# Fitting a nanobody to the helices and loops of a DUF4878 protein

A phenylalanine juts from a helix of the DUF4878 domain-containing protein from Bacteroidota. In the starting model of a 117-residue nanobody aimed at this target, side chains from both the framework and CDR2, the second binding loop, gathered around its ring.

Target sequence: MTKRIFSIFLIALVFISCNNNEKPTTAIDTGRLFIRTTLDGNFTDAEPLLYKDTINIELFDSYKNFYNSHISEADKKSYKESDYTINKYQDLNDSTAVINYSNSYMKKPMEVKIIRDKGEWKIDFKHTSAGNTSN

Starting nanobody: QVQLQESGGGLVQAGGSLRLSCKASGISGKAAKTTWYRQAPGKERELVALILNGIPQPTVDSVKGRFTISRDNVQNTVYLEMNNLKPEDTAVYYCNALDDDDERRYWGQGTQVTVSS

Numbering runs sequentially along each chain and follows no antibody scheme. That phenylalanine was target F66. The nanobody's CDR1 and CDR3 lay along the helical stretch from target T54 to S62, while CDR2 also reached the target loops around M110 and F125.

The structures were computed, as was every rise or fall in binding, and none was checked by experiment. Each mutant was compared with its parent, the best design up to that point.

## CDR1 and the tip of CDR2

Computed binding went up with K33M+N53F, which became the parent. In CDR1, K33 had formed a salt bridge with target E58 and a hydrogen bond with S62; methionine instead rested against target L59 and S62. In CDR2, N53 had hydrogen-bonded to target T128 and the backbone of F125, whereas phenylalanine nestled among target L59, F125, K126 and T128. Burying nonpolar surface may have outweighed the lost polar bonds, though this mutant could not separate the two mutations.

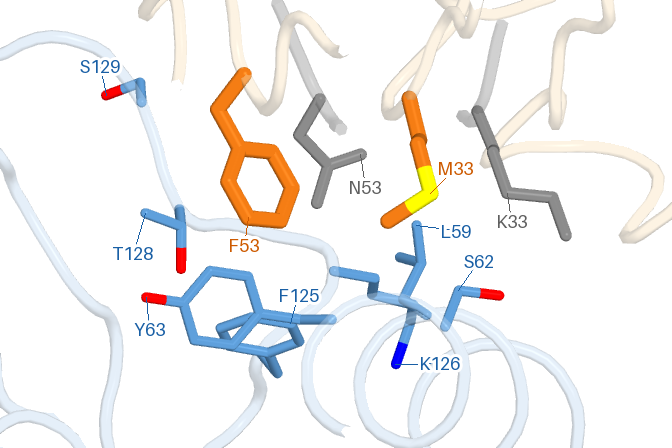
K33M+N53F near target L59, S62, F125 and K126, with old side chains in gray, new ones in orange and target residues in blue. Dashes in these pictures mark polar contacts in a single prediction; the text counts only contacts that most of the models share.

Next door in CDR2, G54S scored far below the parent. The glycine had no consistent partner, and serine only grazed target K108 and A130, while binder D61 came near the like-charged target D75. The loop may need a backbone shape that glycine adopts more easily than other residues.

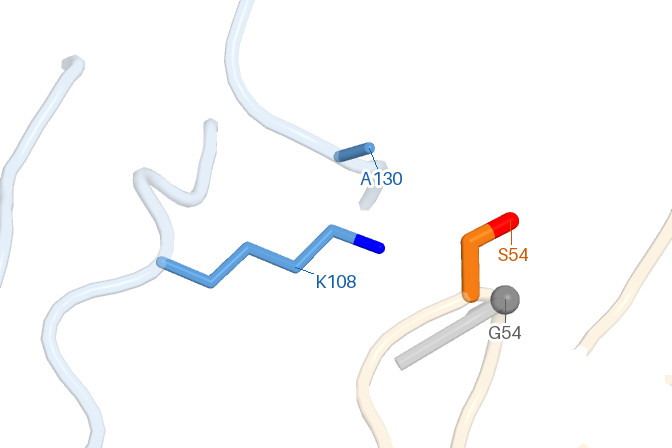
G54S beside target K108 and A130.

The CDR2 mutation I55F was computed to be strongly unfavorable. Binder I55 had lain against target M110 and A130, but with phenylalanine the nanobody could not be placed reliably. A rigid ring may be too bulky for this spot.

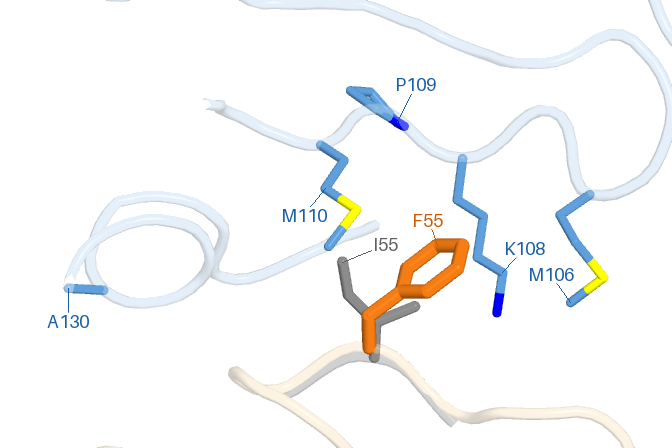
Binder I55F with target M106, K108, P109, M110 and A130.

With L52I, also in CDR2, computed binding dropped steeply. Both isomers touched target Y63, and binder E103 gained a contact with target T54, so the contacts did not explain the loss. Branching closer to the backbone may have strained the loop.

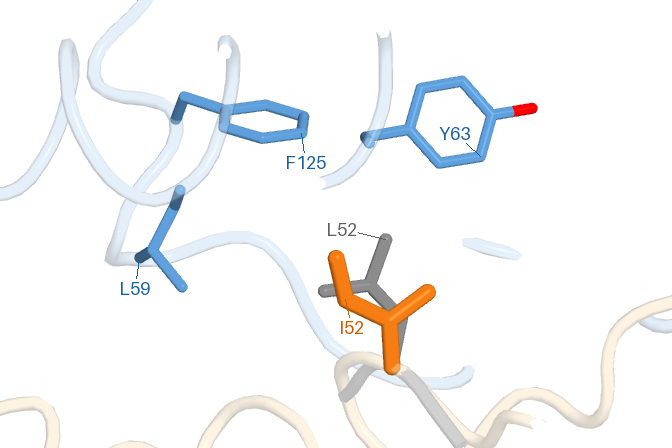
L52I near target L59, Y63 and F125.

## CDR3 along the helix

R105K, in CDR3, scored above the parent and was carried forward. Arginine had leaned on target E58, formed a salt bridge with it and hydrogen-bonded to S62. Lysine kept only the salt bridge, suggesting that the charge pair was the useful part. Other shifts may have contributed: binder M33 moved from target L59 to Y63, binder Q57 hydrogen-bonded to target Y79, and binder E103 met target T54.

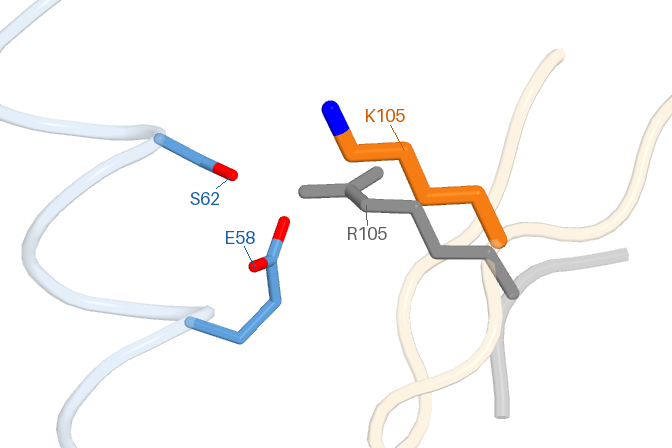
R105K opposite target E58 and S62.

## The middle of CDR2

Computed binding fell sharply with P56F. Binder P56 had only brushed target M106, and phenylalanine reached target Y63. Among the accompanying shifts, however, binder Q57 lost its contact with target F66 and its hydrogen bond to Y79. Proline's rigidity may have served to position its neighbors.

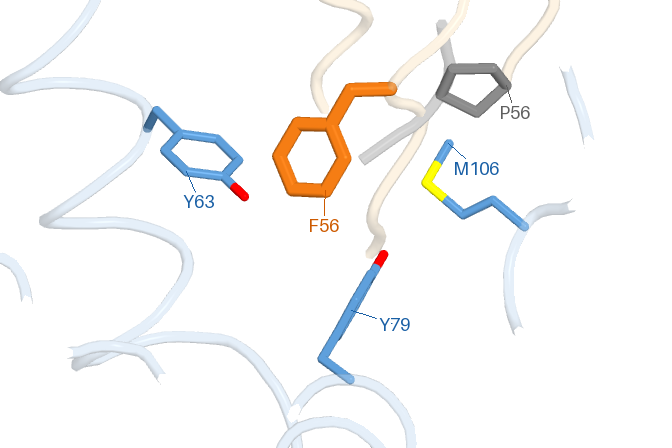
P56F with target Y63, Y79 and M106, the old binder overlaid on the new pose.

G54S, now tried on the parent carrying K105, was again computed to be highly unfavorable. Serine added just a glancing contact with target A130. No new charge repulsion appeared this time, which pointed toward the loss of glycine itself as the cause.

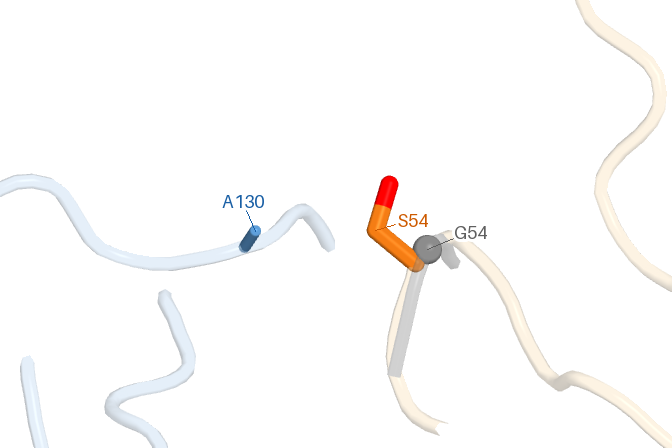
G54S next to target A130.

I55F was also repeated, and it scored far below this parent too. The binder's isoleucine had fitted against target K108, M110 and A130, while the phenylalanine version again gave no trustworthy complex. Being hydrophobic was apparently not enough here.

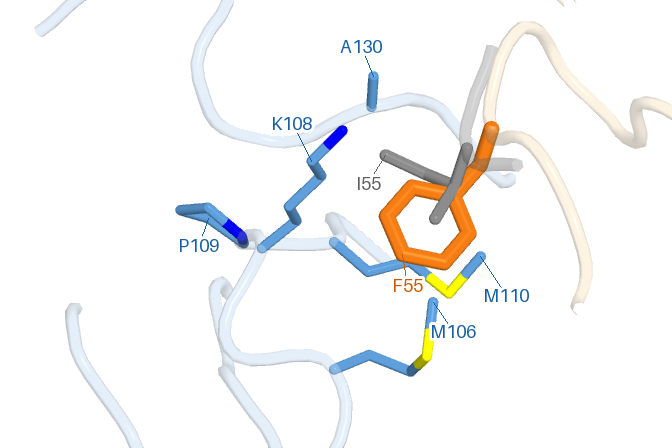
Binder I55F among target M106, K108, P109, M110 and A130.

P58D sent computed binding down a long way. Binder P58 had sat against target D75, Y79 and M106, and the mutant's placement was uncertain. Aspartate would bring a negative charge toward target D75 and remove a ring that stiffens the backbone, and either could be costly.

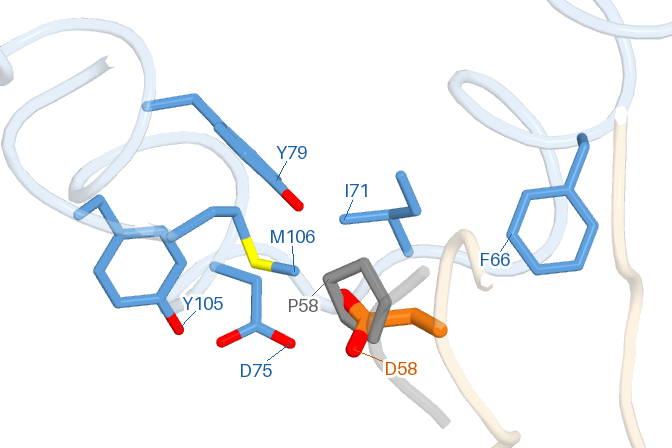
P58D with target F66, I71, D75, Y79, Y105 and M106.

## The CDR3 rim and the F66 patch

D99S, in CDR3, was computed to be favorable and joined the parent. Aspartate and serine alike only skimmed target I55 and L59, and binder L98 lost its contact with target E58, so the contacts offered no clear reason. One possibility is that thinning CDR3's run of acidic residues eased repulsion within the loop or from target E58.

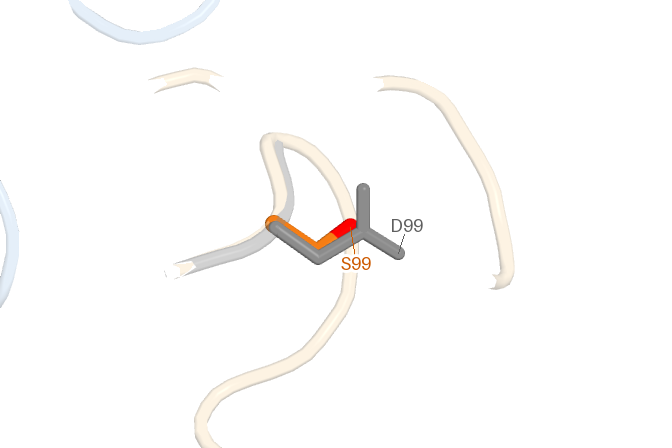
D99S, with no target residue close enough to be drawn.

The double mutant L50E+D102F scored far below the parent. In CDR2, L50 had covered target F66, while D102 in CDR3 had hardly reached target I55. No dependable arrangement emerged for the mutant. Putting a carboxylate against an aromatic face seems the likelier problem, but neither mutation was tested alone.

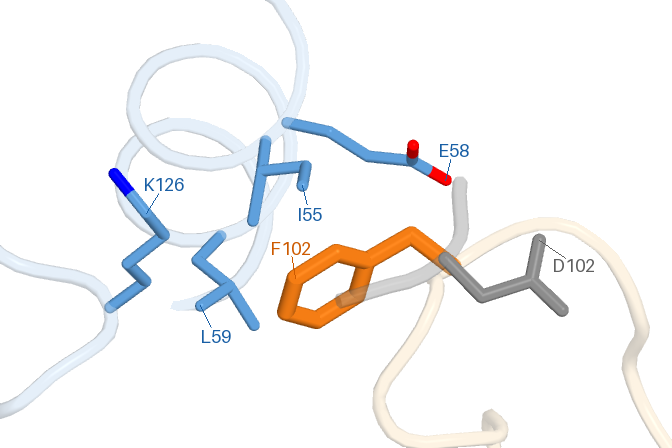
D102F near target I55, E58, L59 and K126.

## CDR2 against the target's loops

Computed binding went down heavily with F53M+P58I. Binder F53 had contacted target F125, K126, T128 and S129, with a backbone-to-backbone hydrogen bond to A130, and binder P58 had rested on target D75, Y79 and M106. With both replaced, the complex could not be modelled with confidence. The new side chains were still nonpolar, so shape may have mattered at either position or both.

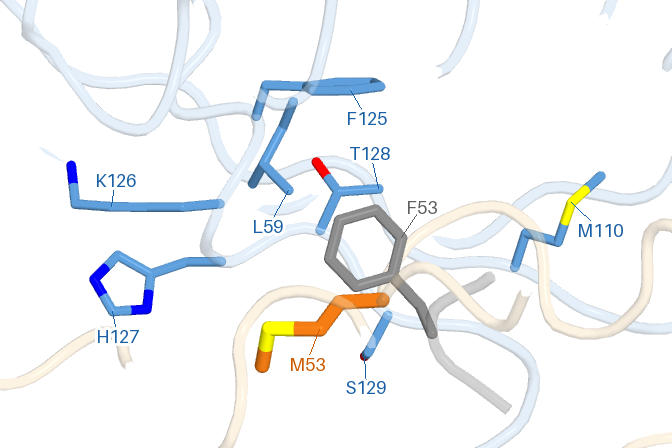
F53M with target L59, M110 and the loop from F125 to S129.

F53N, a return to the starting residue, was computed to be very unfavorable. Asparagine hydrogen-bonded to the backbone of target F125, K126 and T128, but retained only T128 from the ring's packing partners and lacked the backbone bond to A130. Binder M33, I55 and P58 also lost contacts. This single change isolated the value of F53 and suggested that the target loop rewards broad packing over polar bonds that water could supply equally well.

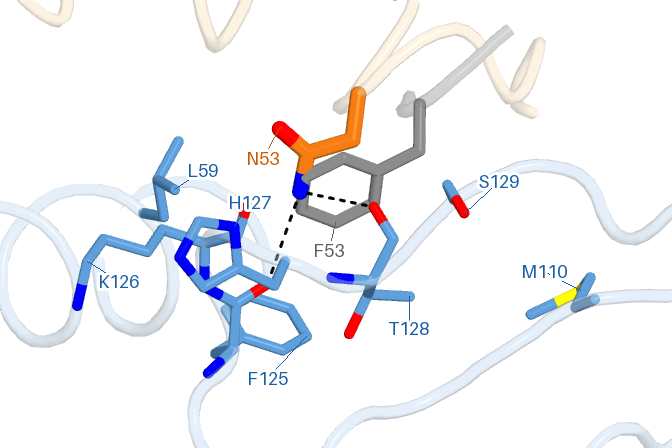
F53N beside target L59, M110 and F125 through S129.

G54R+D101W scored far below the parent. In CDR2, arginine lay against target A130, where glycine had merely grazed target K108. In CDR3, tryptophan made as little contact with target I55 as aspartate had. The result fitted a need for glycine at binder position 54, although D101W may have shared the blame.

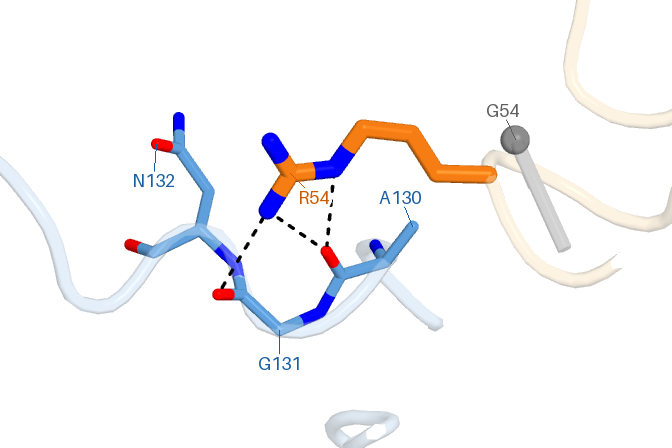
G54R near target A130, G131 and N132.

With G54D, computed binding went down, though less drastically. Aspartate touched target A130 and hydrogen-bonded to its backbone, while binder L52 and L98 picked up target F125 and E58, respectively. Those gains may have repaid part of the cost of giving up glycine.

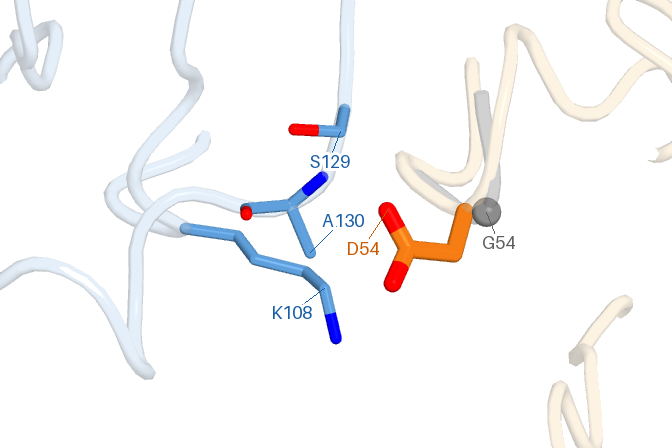
G54D with target K108, S129 and A130.

Q57W+T59R produced a large fall in computed binding. Binder Q57 had lain on target F66, and binder T59 had scarcely met target D75. Tryptophan might seem suited to aromatic neighbors, and arginine to an aspartate, but the mutant had no reliable placement. Added bulk at either position could have been responsible.

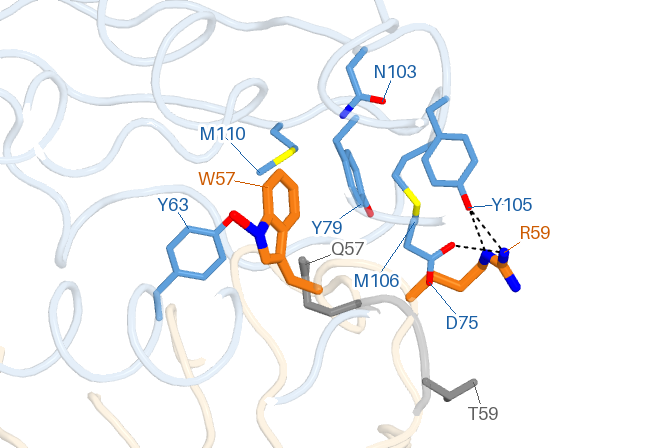
Q57W+T59R with target Y63, D75, Y79, Y105 and M106.

## Around target K126

The CDR3 mutation D100A scored below the parent. Both side chains touched target K126. Binder M33 traded target Y63 for L59, and binder L98 gained target I55 and E58. Although no salt bridge had been modelled for D100, its negative charge may have been useful beside the lysine.

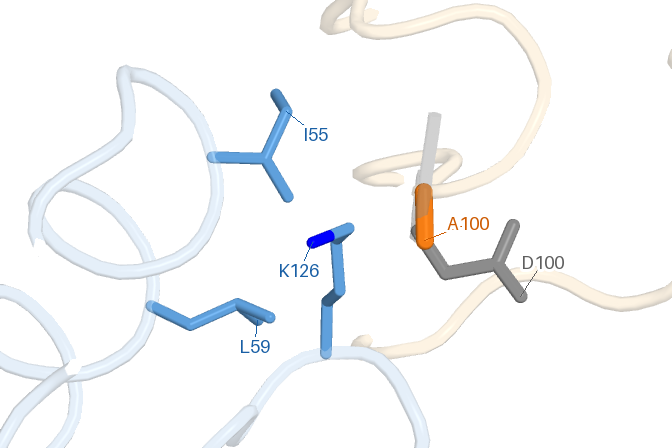
D100A near target I55, L59 and K126.

In CDR2, F53V was computed to be strongly unfavorable. Valine reached target L59, K126 and T128, but gave up F125, S129 and the backbone hydrogen bond to A130. As with asparagine, binder M33, I55 and P58 lost contacts too. Valine was probably too small to stand in for the ring.

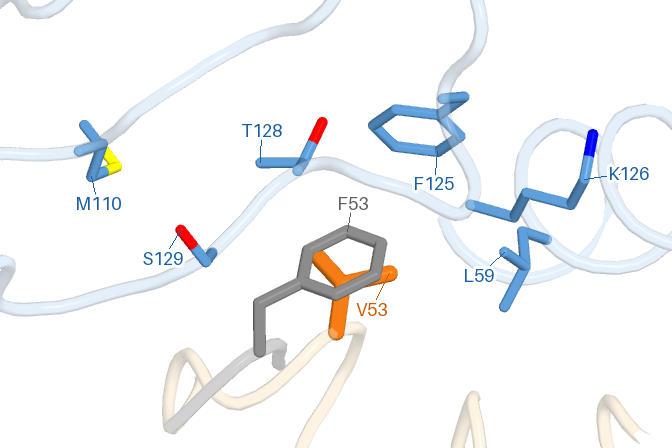
F53V with target L59, M110, F125, K126, T128 and S129.

## The whole interface

The best design was K33M+N53F+D99S+R105K. Its computed binding was far above that of the starting nanobody, and its interface was predicted with confidence.

Final nanobody: QVQLQESGGGLVQAGGSLRLSCKASGISGKAAMTTWYRQAPGKERELVALILFGIPQPTVDSVKGRFTISRDNVQNTVYLEMNNLKPEDTAVYYCNALSDDDERKYWGQGTQVTVSS

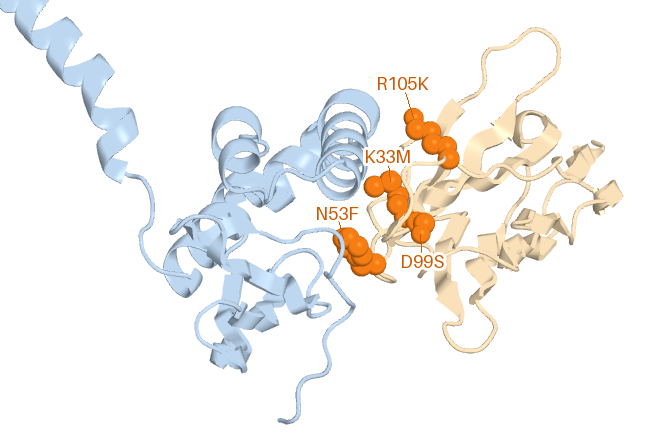
The final complex, with the target in pale blue, the binder in pale orange and the side chains of K33M+N53F+D99S+R105K as orange spheres.

For this target, the predictions most clearly favored phenylalanine at binder position 53, spread against the target loop from F125 to A130. Around it, they favored leaving CDR2 as it was: L52 on target Y63, glycine at 54, I55 against target K108 and A130, and prolines at 56 and 58, the latter on target D75, Y79 and M106. Binder L47, L50 and Q57 covered target F66. Binder M33 sat on target S62 and Y63, though its own contribution was never isolated.

In CDR3, the predictions favored lysine over arginine at 105, opposite target E58, along with serine over aspartate at 99 and aspartate over alanine at 100, beside target K126. They disfavored valine or asparagine at binder position 53, isoleucine at 52, every replacement tried for G54, and phenylalanine at 55 or 56. They also argued against an acidic side chain facing target D75 and, less certainly, one facing the ring of target F66.